A phenylalanine on a β-strand of the heavy metal-binding domain-containing protein from Enterococcaceae marks the site considered here. It shares the surface with other aromatic and aliphatic side chains and with a cluster of glutamates. All structures and binding effects described below are computed, and none has been measured.

The target sequence is: MNTEENINYKHGGDERINRIILSTGNVNKPYVVRDIVFATAKIEVNLFDPANNPNELLADVAYKLKETAYEYGANAVINCHFEHEHIGDNIFEIFAYGTVVQFTQSTIGG

The starting design, a minibinder of 86 residues, is: SERELLRAAERVLEAAEHAEDGEIQPLSRVLREIKKALESTSDSEVTFVIGAPGGRRGLLTMSRRRAQRVARSMADFIAAWLEANQ

Predicted complex (target, then binder):
Amino acid sequence: MNTEENINYKHGGDERINRIILSTGNVNKPYVVRDIVFATAKIEVNLFDPANNPNELLADVAYKLKETAYEYGANAVINCHFEHEHIGDNIFEIFAYGTVVQFTQSTIGG
Amino acid sequence: SERELLRAAERVLEAAEHAEDGEIQPLSRVLREIKKALESTSDSEVTFVIGAPGGRRGLLTMSRRRAQRVARSMADFIAAWLEANQ
């Protein structure tokens, strides 16, 4: 019955991708923009099932965004937006996009 | 309205061209492609080009309403970025 919510982590996913920062806003670090990335998934859900956990349904889409950021060698996806649309009786389309950034300041004191 | 969105996008793209060289260019490029797609047809779905550094390109198709929301979001982000960096 209880559901755990963690859209920033996908169990079984690559740890390096899971570590990529996902933010619905900005970050307080200097960066360059590499790209804007999009991800979508269609998910069959029962909206009246109290066991539904929308954050778990969103985790796969968030991971897709971070996968693309990883391919750029990037550190974060910021200004993320998540949308959903009911397109059938129990079918939702989840759509997300965000701004892929690479931090420009590195730790040099090492 | 869509017309107001397109005018806002045009102003943001013009400001970005005058104020910055390459740091915001990927966002400006995609916003410009969405704007062009919305202007070129009245269809309920639009298709626009997205690109990646290094020459990889693709096409993305979405509903007109979703494209409007994406364009609004990008225009607002670019405008805020320009204000903070000027």
């Amino acid at each position: 019955m209880n559901t755990e919510e963690n859209i920033n982590y996908k169990h079984g996913g690559d740890e390096r991708i899971n570590r990529i920062i996902l933010s619905t806003g900005n970050v307080n670090k200097p960066y360059v923009v590499r790209d804007i990335v999009f991800a979508t998934a269609k998910i069959e859900v029962n909206l009246f099932d109290p066991a539904n956990n929308p954050n778990e349904l969103l985790a796969d889409v968030a991971y897709k965004l971070k996968e693309t950021a990883y391919e750029y060698g990037a550190n974060a996806v910021i200004n993320c937006h998540f949308e959903h649309e009911h397109i059938g009786d129990n079918i939702f389309e989840i759509f997300a996009y965000g701004t892929v950034v690479q931090f420009t300041q590195s730790t040099i004191g090492g | 309205s869509e017309r107001e969105l397109l005018r806002a996008a045009e102003r943001v793209l013009e400001a970005a061209e005058h104020a910055e060289d390459g740091e915001i260019q990927p966002l400006s490029r995609v916003l410009r492609e969405i704007k062009k797609a919305l202007e070129s047809t009245s269809d309920s779905e639009v298709t626009f080009v997205i690109g990646a550094p290094g020459g990889r390109r693709g096409l993305l198709t979405m509903s007109r309403r979703r494209a409007q929301r994406v364009a609004r979001s990008m225009a607002d982000f670019i405008a805020a970025w320009l204000e903070a960096n000027q």

The binder faces the target with helices 2 and 3 and strands 1 and 2. Each round edits the best design so far, called the reference, and is judged against it.

Round 1 introduces P26Y/G51K/R66H, which the calculation strongly disfavors. In the start, binder P26 rests against target V33 and R34, G51 grazes target D35, and R66 forms salt bridges with target E83, E85 and E93 while lying against F95. The variant has no reliable pose. Histidine, shorter and mostly neutral, plausibly serves the glutamates poorly, but the edits cannot be separated.

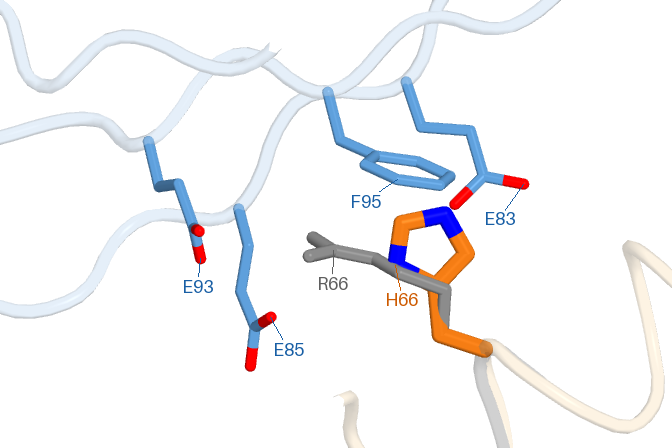
R66H near target E83, E85, E93 and F95, with the variant laid onto the earlier pose; the old side chain is gray, the new one orange and target residues blue. The close-ups each come from a single predicted structure, whose polar contacts are dashed; a bond that most other predictions lack is treated as absent in the text.

In round 2, P53D/R66F ranks far worse than the start. Binder P53 has no stable target contact to lose, whereas phenylalanine at 66 removes the charge that pairs with the target glutamates. That loss is a likely cause, although the variant cannot be placed with confidence and the aspartate may contribute.

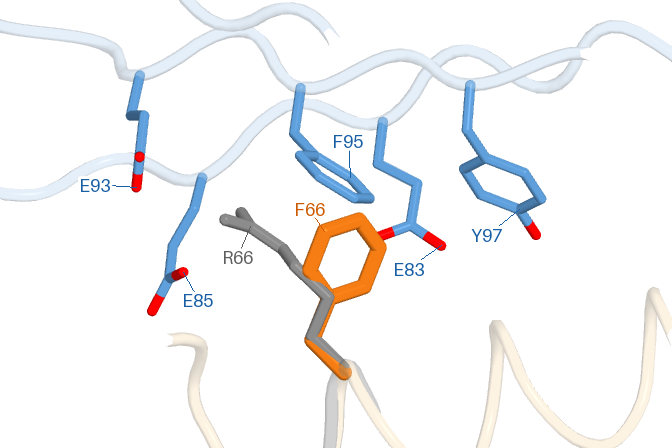
R66F, overlaid on the earlier pose, with target E83, E85, E93, F95 and Y97.

V30T, in round 3, is predicted to improve binding and becomes the reference. On helix 2, threonine touches target I36 as valine does, with a hydroxyl replacing a methyl group, while binder I50 loses contact with target F38. These contacts do not explain the gain.

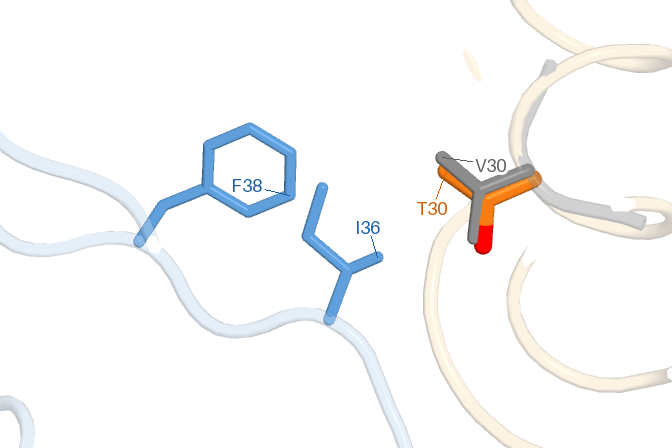
V30T beside target I36 and F38.

Round 4 tests R66W, which is expected to reduce affinity. Tryptophan keeps the contact with target F95 but forfeits the salt bridges, and binder W81 replaces P26 against target V33. Since this edit stands alone, it suggests that packing at this helix 3 position cannot substitute for positive charge.

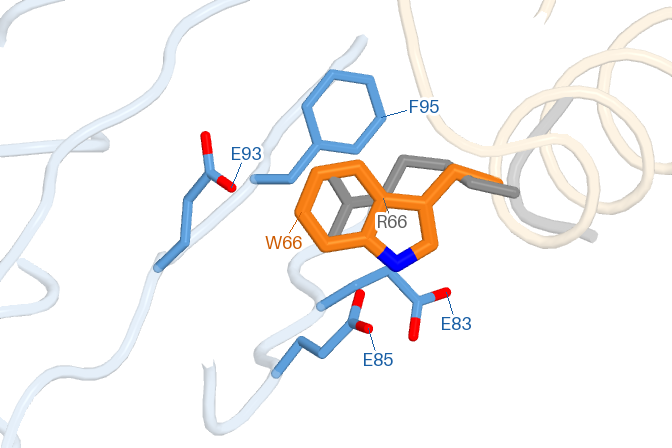
R66W with target E83, E85, E93 and F95.

With M62R/R69P/V70I in round 5, predicted binding is sharply reduced. In the reference, binder M62 and V70 lie against target F38 and F95, V70 also meets target Y97, and R69 pairs with target E83 and E85. No trustworthy pose emerges for the variant. A charge on the aromatic patch, a proline that removes salt bridges and may distort helix 3, and extra bulk at 70 are all possible causes.

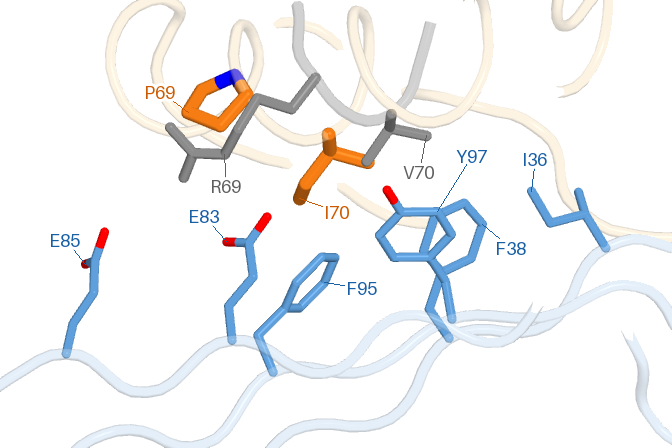
V70I and R69P, superposed on the earlier pose, with target I36, F38, E83, E85, F95 and Y97.

Round 6 brings E20R/P26A, which is favored by the calculation, and both edits are carried forward. Loop position 20 makes no persistent target contact with either side chain. On helix 2, alanine meets target I36, where proline meets V33 and R34. Binder E23 gains hydrogen bonds to target N79 and T99, while binder L27, T30 and V70 lose contact with target T99, I36 and F38, respectively. The helix seems to settle differently, though neither edit can be credited alone.

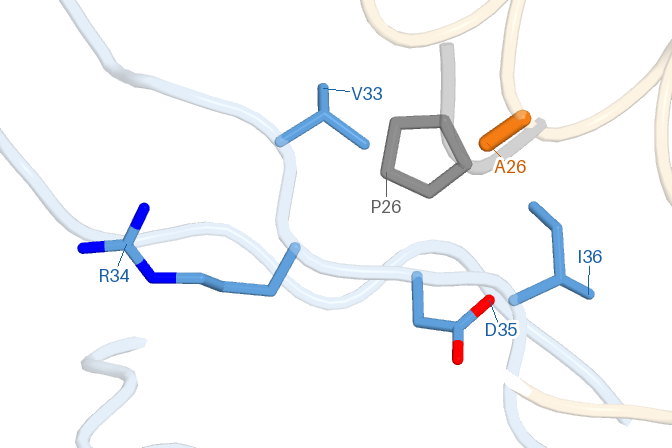
P26A alongside target V33, R34, D35 and I36.

A26I, in round 7, ranks far worse. Isoleucine reaches target V33 and D35 as well as I36, and contacts appear elsewhere, including binder R56 with target Y72. The added contacts do not account for the decline; one inference is that a bulky, branched side chain disturbs the seating of helix 2.

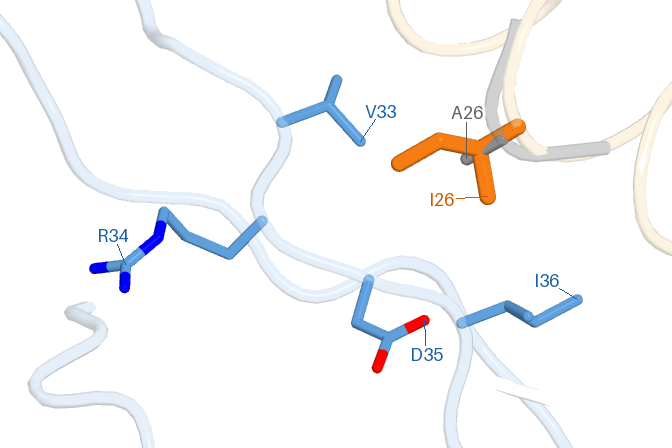
A26I alongside target V33, R34, D35 and I36.

Round 8 combines R29N/F77T and is predicted to impair binding. Binder R29 forms a salt bridge with target D35, whereas asparagine has no lasting partner. Binder F77 rests on target N79, while threonine only brushes H81. Either loss could outweigh the hydrogen bond gained between binder S73 and target H81.

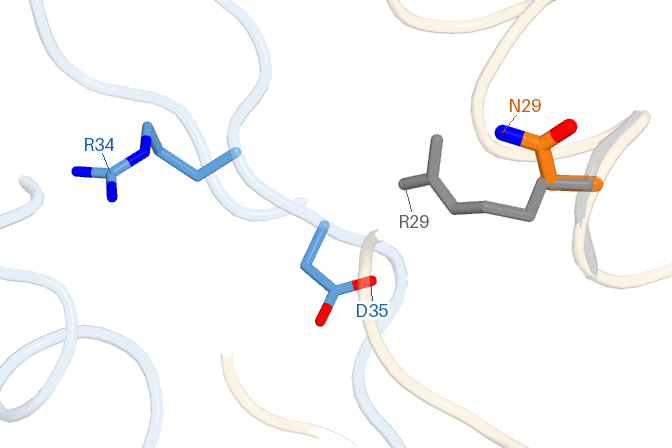
R29N near target R34 and D35.

For T30V/I50V/A52E in round 9, predicted binding is essentially unchanged, and the reference stands. Binder V30 adds target I36 to the F38 contact of threonine, and V50 stays against F38. Binder E52 keeps the backbone hydrogen bond to target D35, adding a salt bridge to R34 and contact with Y72. The cost of desolvating these charges may cancel their benefit, or the edits may offset one another.

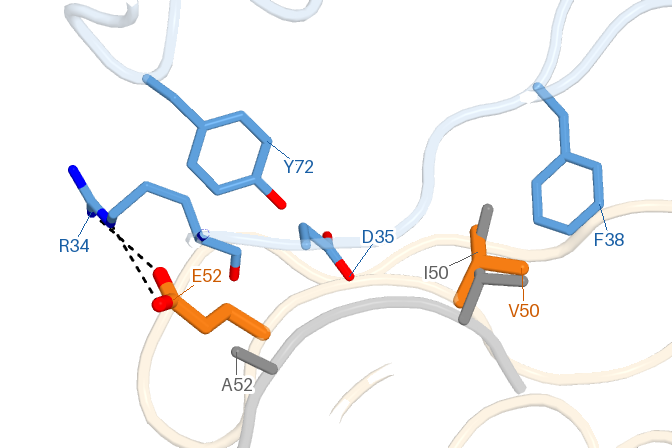
A52E and I50V with target R34, D35, F38 and Y72.

In round 10, R66Y is strongly disfavored by the calculation. Arginine bridges target E83, E85 and E93 in the reference, and the tyrosine variant yields no dependable pose. A hydroxyl can donate a hydrogen bond but supplies no positive charge, a deficit shared with the other ring side chains tried here.

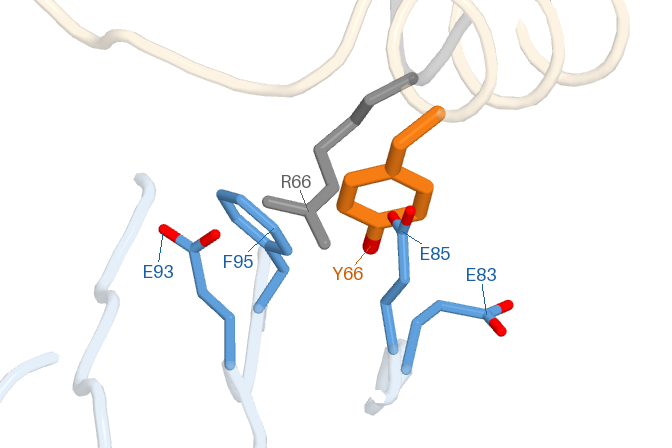
R66Y, placed on the earlier pose, with target E83, E85, E93 and F95.

Round 11 applies T30I/M74R/F77W, which ranks worse. Binder position 30 shifts from target F38 to I36. Binder R74 gives up methionine's packing against target F38 and Y97 for a hydrogen bond to T99, and W77 extends from target N79 to I78 and T99. Binder E23 loses its hydrogen bonds to N79 and T99 and turns to the backbone of target V33. Displacing E23 or uncovering the aromatic patch may explain the result.

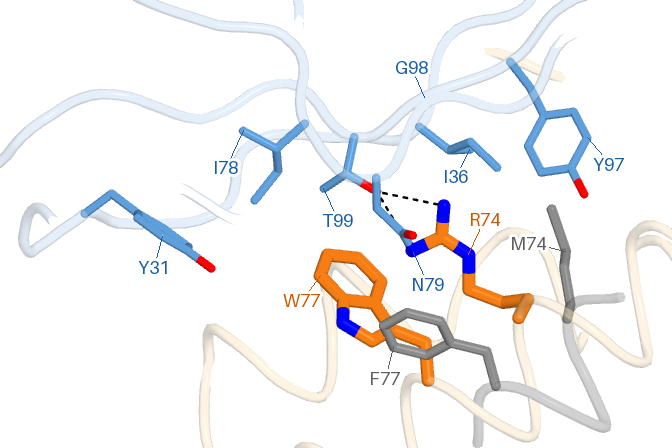
M74R and F77W among target Y31, I36, I78, N79, Y97 and T99.

G22P/T30I/M74I, in round 12, is expected to reduce affinity greatly. Binder P22 lies against target V33, which glycine scarcely reaches, and I30 adds target I36 to F38. Binder I74 retains target Y97 but loses F38. The contacts alone hardly explain so large a drop; proline may constrain the start of helix 2, or isoleucine at 30 may crowd it.

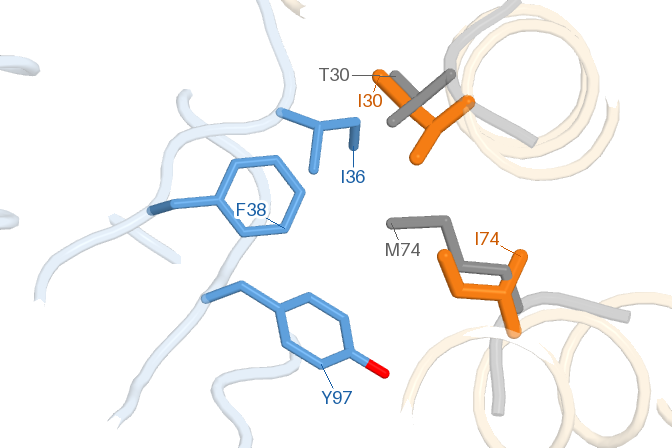
M74I and T30I with target I36, F38 and Y97.

Round 13 makes T30V/V49P/A84R, and predicted binding is improved, so this variant becomes the reference. Binder position 30 returns to valine and trades target F38 for I36. Positions 49, on strand 1, and 84, on helix 3, have no sustained target contact before or after. An indirect effect on backbone shape or overall charge is conceivable, but the contacts leave the gain unexplained.

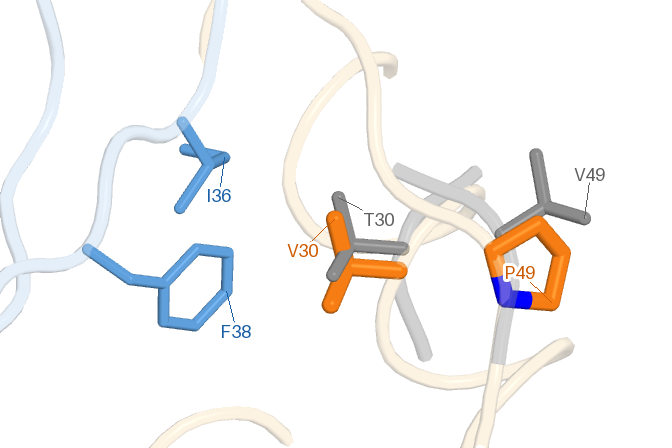
T30V and V49P, shown with target I36 and F38.

In round 14, I50G/A52G ranks about level with the reference and is not retained. The binder loses the packing of I50 against target F38 and the backbone hydrogen bond of A52 to target Y72, leaving only glancing contacts there. However, binder G51 gains backbone hydrogen bonds with target I36 and F38, and V30 reaches F38. Closer strand pairing may compensate for the missing side chains.

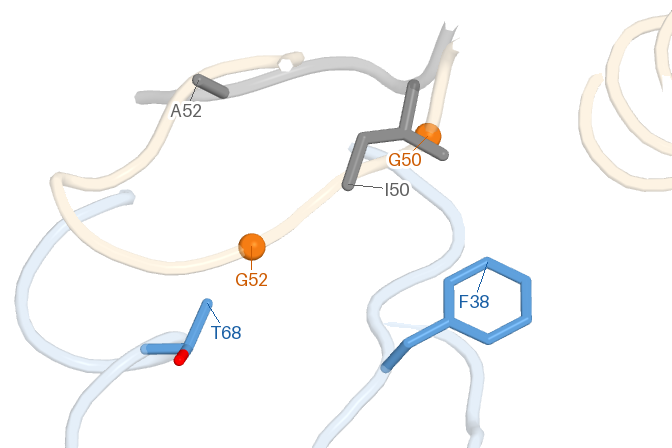
A52G and I50G near target F38 and T68, with the old binder laid onto the new pose.

A52G alone, in round 15, leaves predicted binding much the same, so alanine stays. The hydrogen bond to target Y72 persists, as befits a backbone interaction, and the methyl group appears to add little.

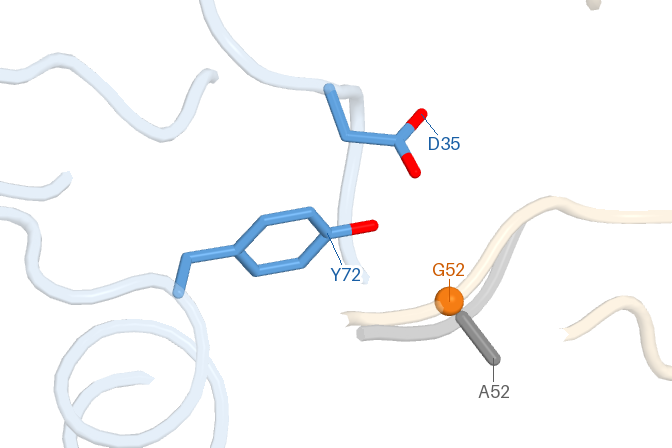
A52G beside target D35 and Y72.

Round 16 examines G51S/M74I/D76R, which the calculation treats as roughly neutral, and the reference is kept. Binder S51 turns a faint contact with target D35 into a hydrogen bond, I74 again holds target Y97 without F38, and position 76 remains without a regular partner. Binder V30 gains target F38, and P53 gains target T68. M74I is thus tolerable in this setting, which cautions against blaming it alone for round 12.

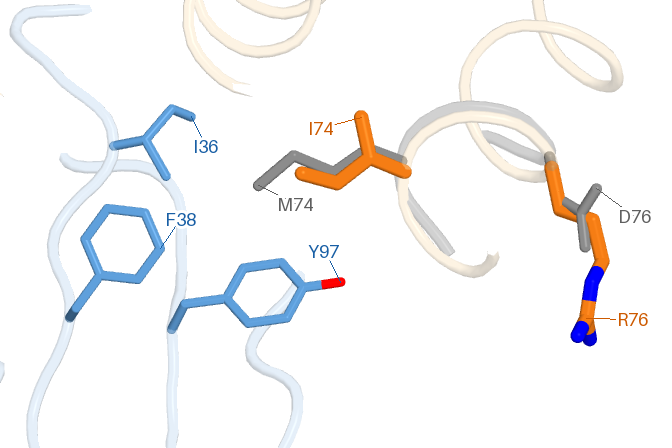
M74I and D76R with target I36, F38 and Y97.

I50F, in round 17, is predicted to impair binding. Binder I50 sits against target F38, whereas phenylalanine only skims target I36. The rigid ring probably fits this space poorly, since glycine also gives up that packing in round 14 without a net penalty.

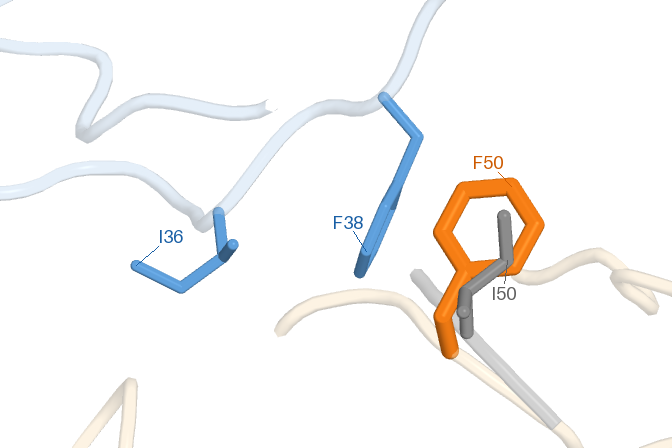
I50F next to target I36 and F38.

The best design overall is the round 13 variant, which ranks far better than the start and has a confidently predicted interface. It carries E20R/P26A/V49P/A84R, with position 30 back at valine.

Its sequence is: SERELLRAAERVLEAAEHARDGEIQALSRVLREIKKALESTSDSEVTFPIGAPGGRRGLLTMSRRRAQRVARSMADFIAAWLERNQ

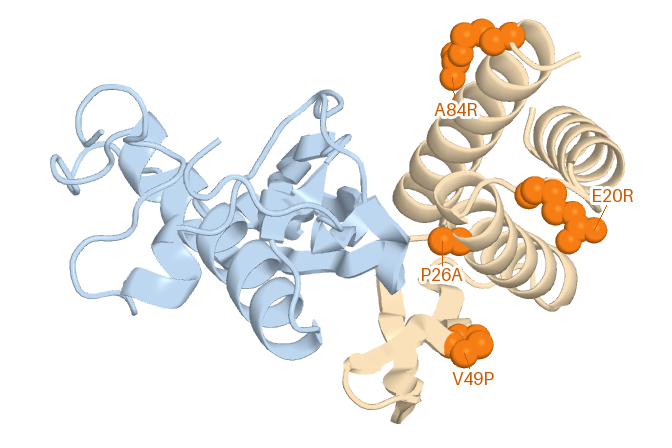
The final complex, with the target pale blue, the binder pale orange and side chains that differ from the start as orange spheres.

The predictions most clearly favor arginine at binder position 66, where its charge meets target E83, E85 and E93 and its long side chain lies against F95. Binder R69 reinforces that pairing. Next to it, the modelled interface relies on aliphatic side chains and methionines, binder I50, L60, M62, V70 and M74, to cover target F38, F95 and Y97. On helix 2, the calculation prefers a small residue at 26, which joins L27 against target I36, and accepts valine or threonine at 30. Around this core, binder E23 hydrogen bonds to target N79 and T99, binder S73 to target Y97, and the backbone of binder A52 to target Y72, while binder F77 rests on target N79.

Single edits argue against tryptophan or tyrosine at 66, isoleucine at 26 and phenylalanine at 50. With less certainty, combined edits argue against arginine at 62 or 74, proline within helix 3, isoleucine at 30, and losing R29 together with F77. Overall, the predictions favor positive charge facing the glutamate cluster and moderately sized nonpolar side chains over the strands, and they do not reliably reward larger residues for touching more of the target.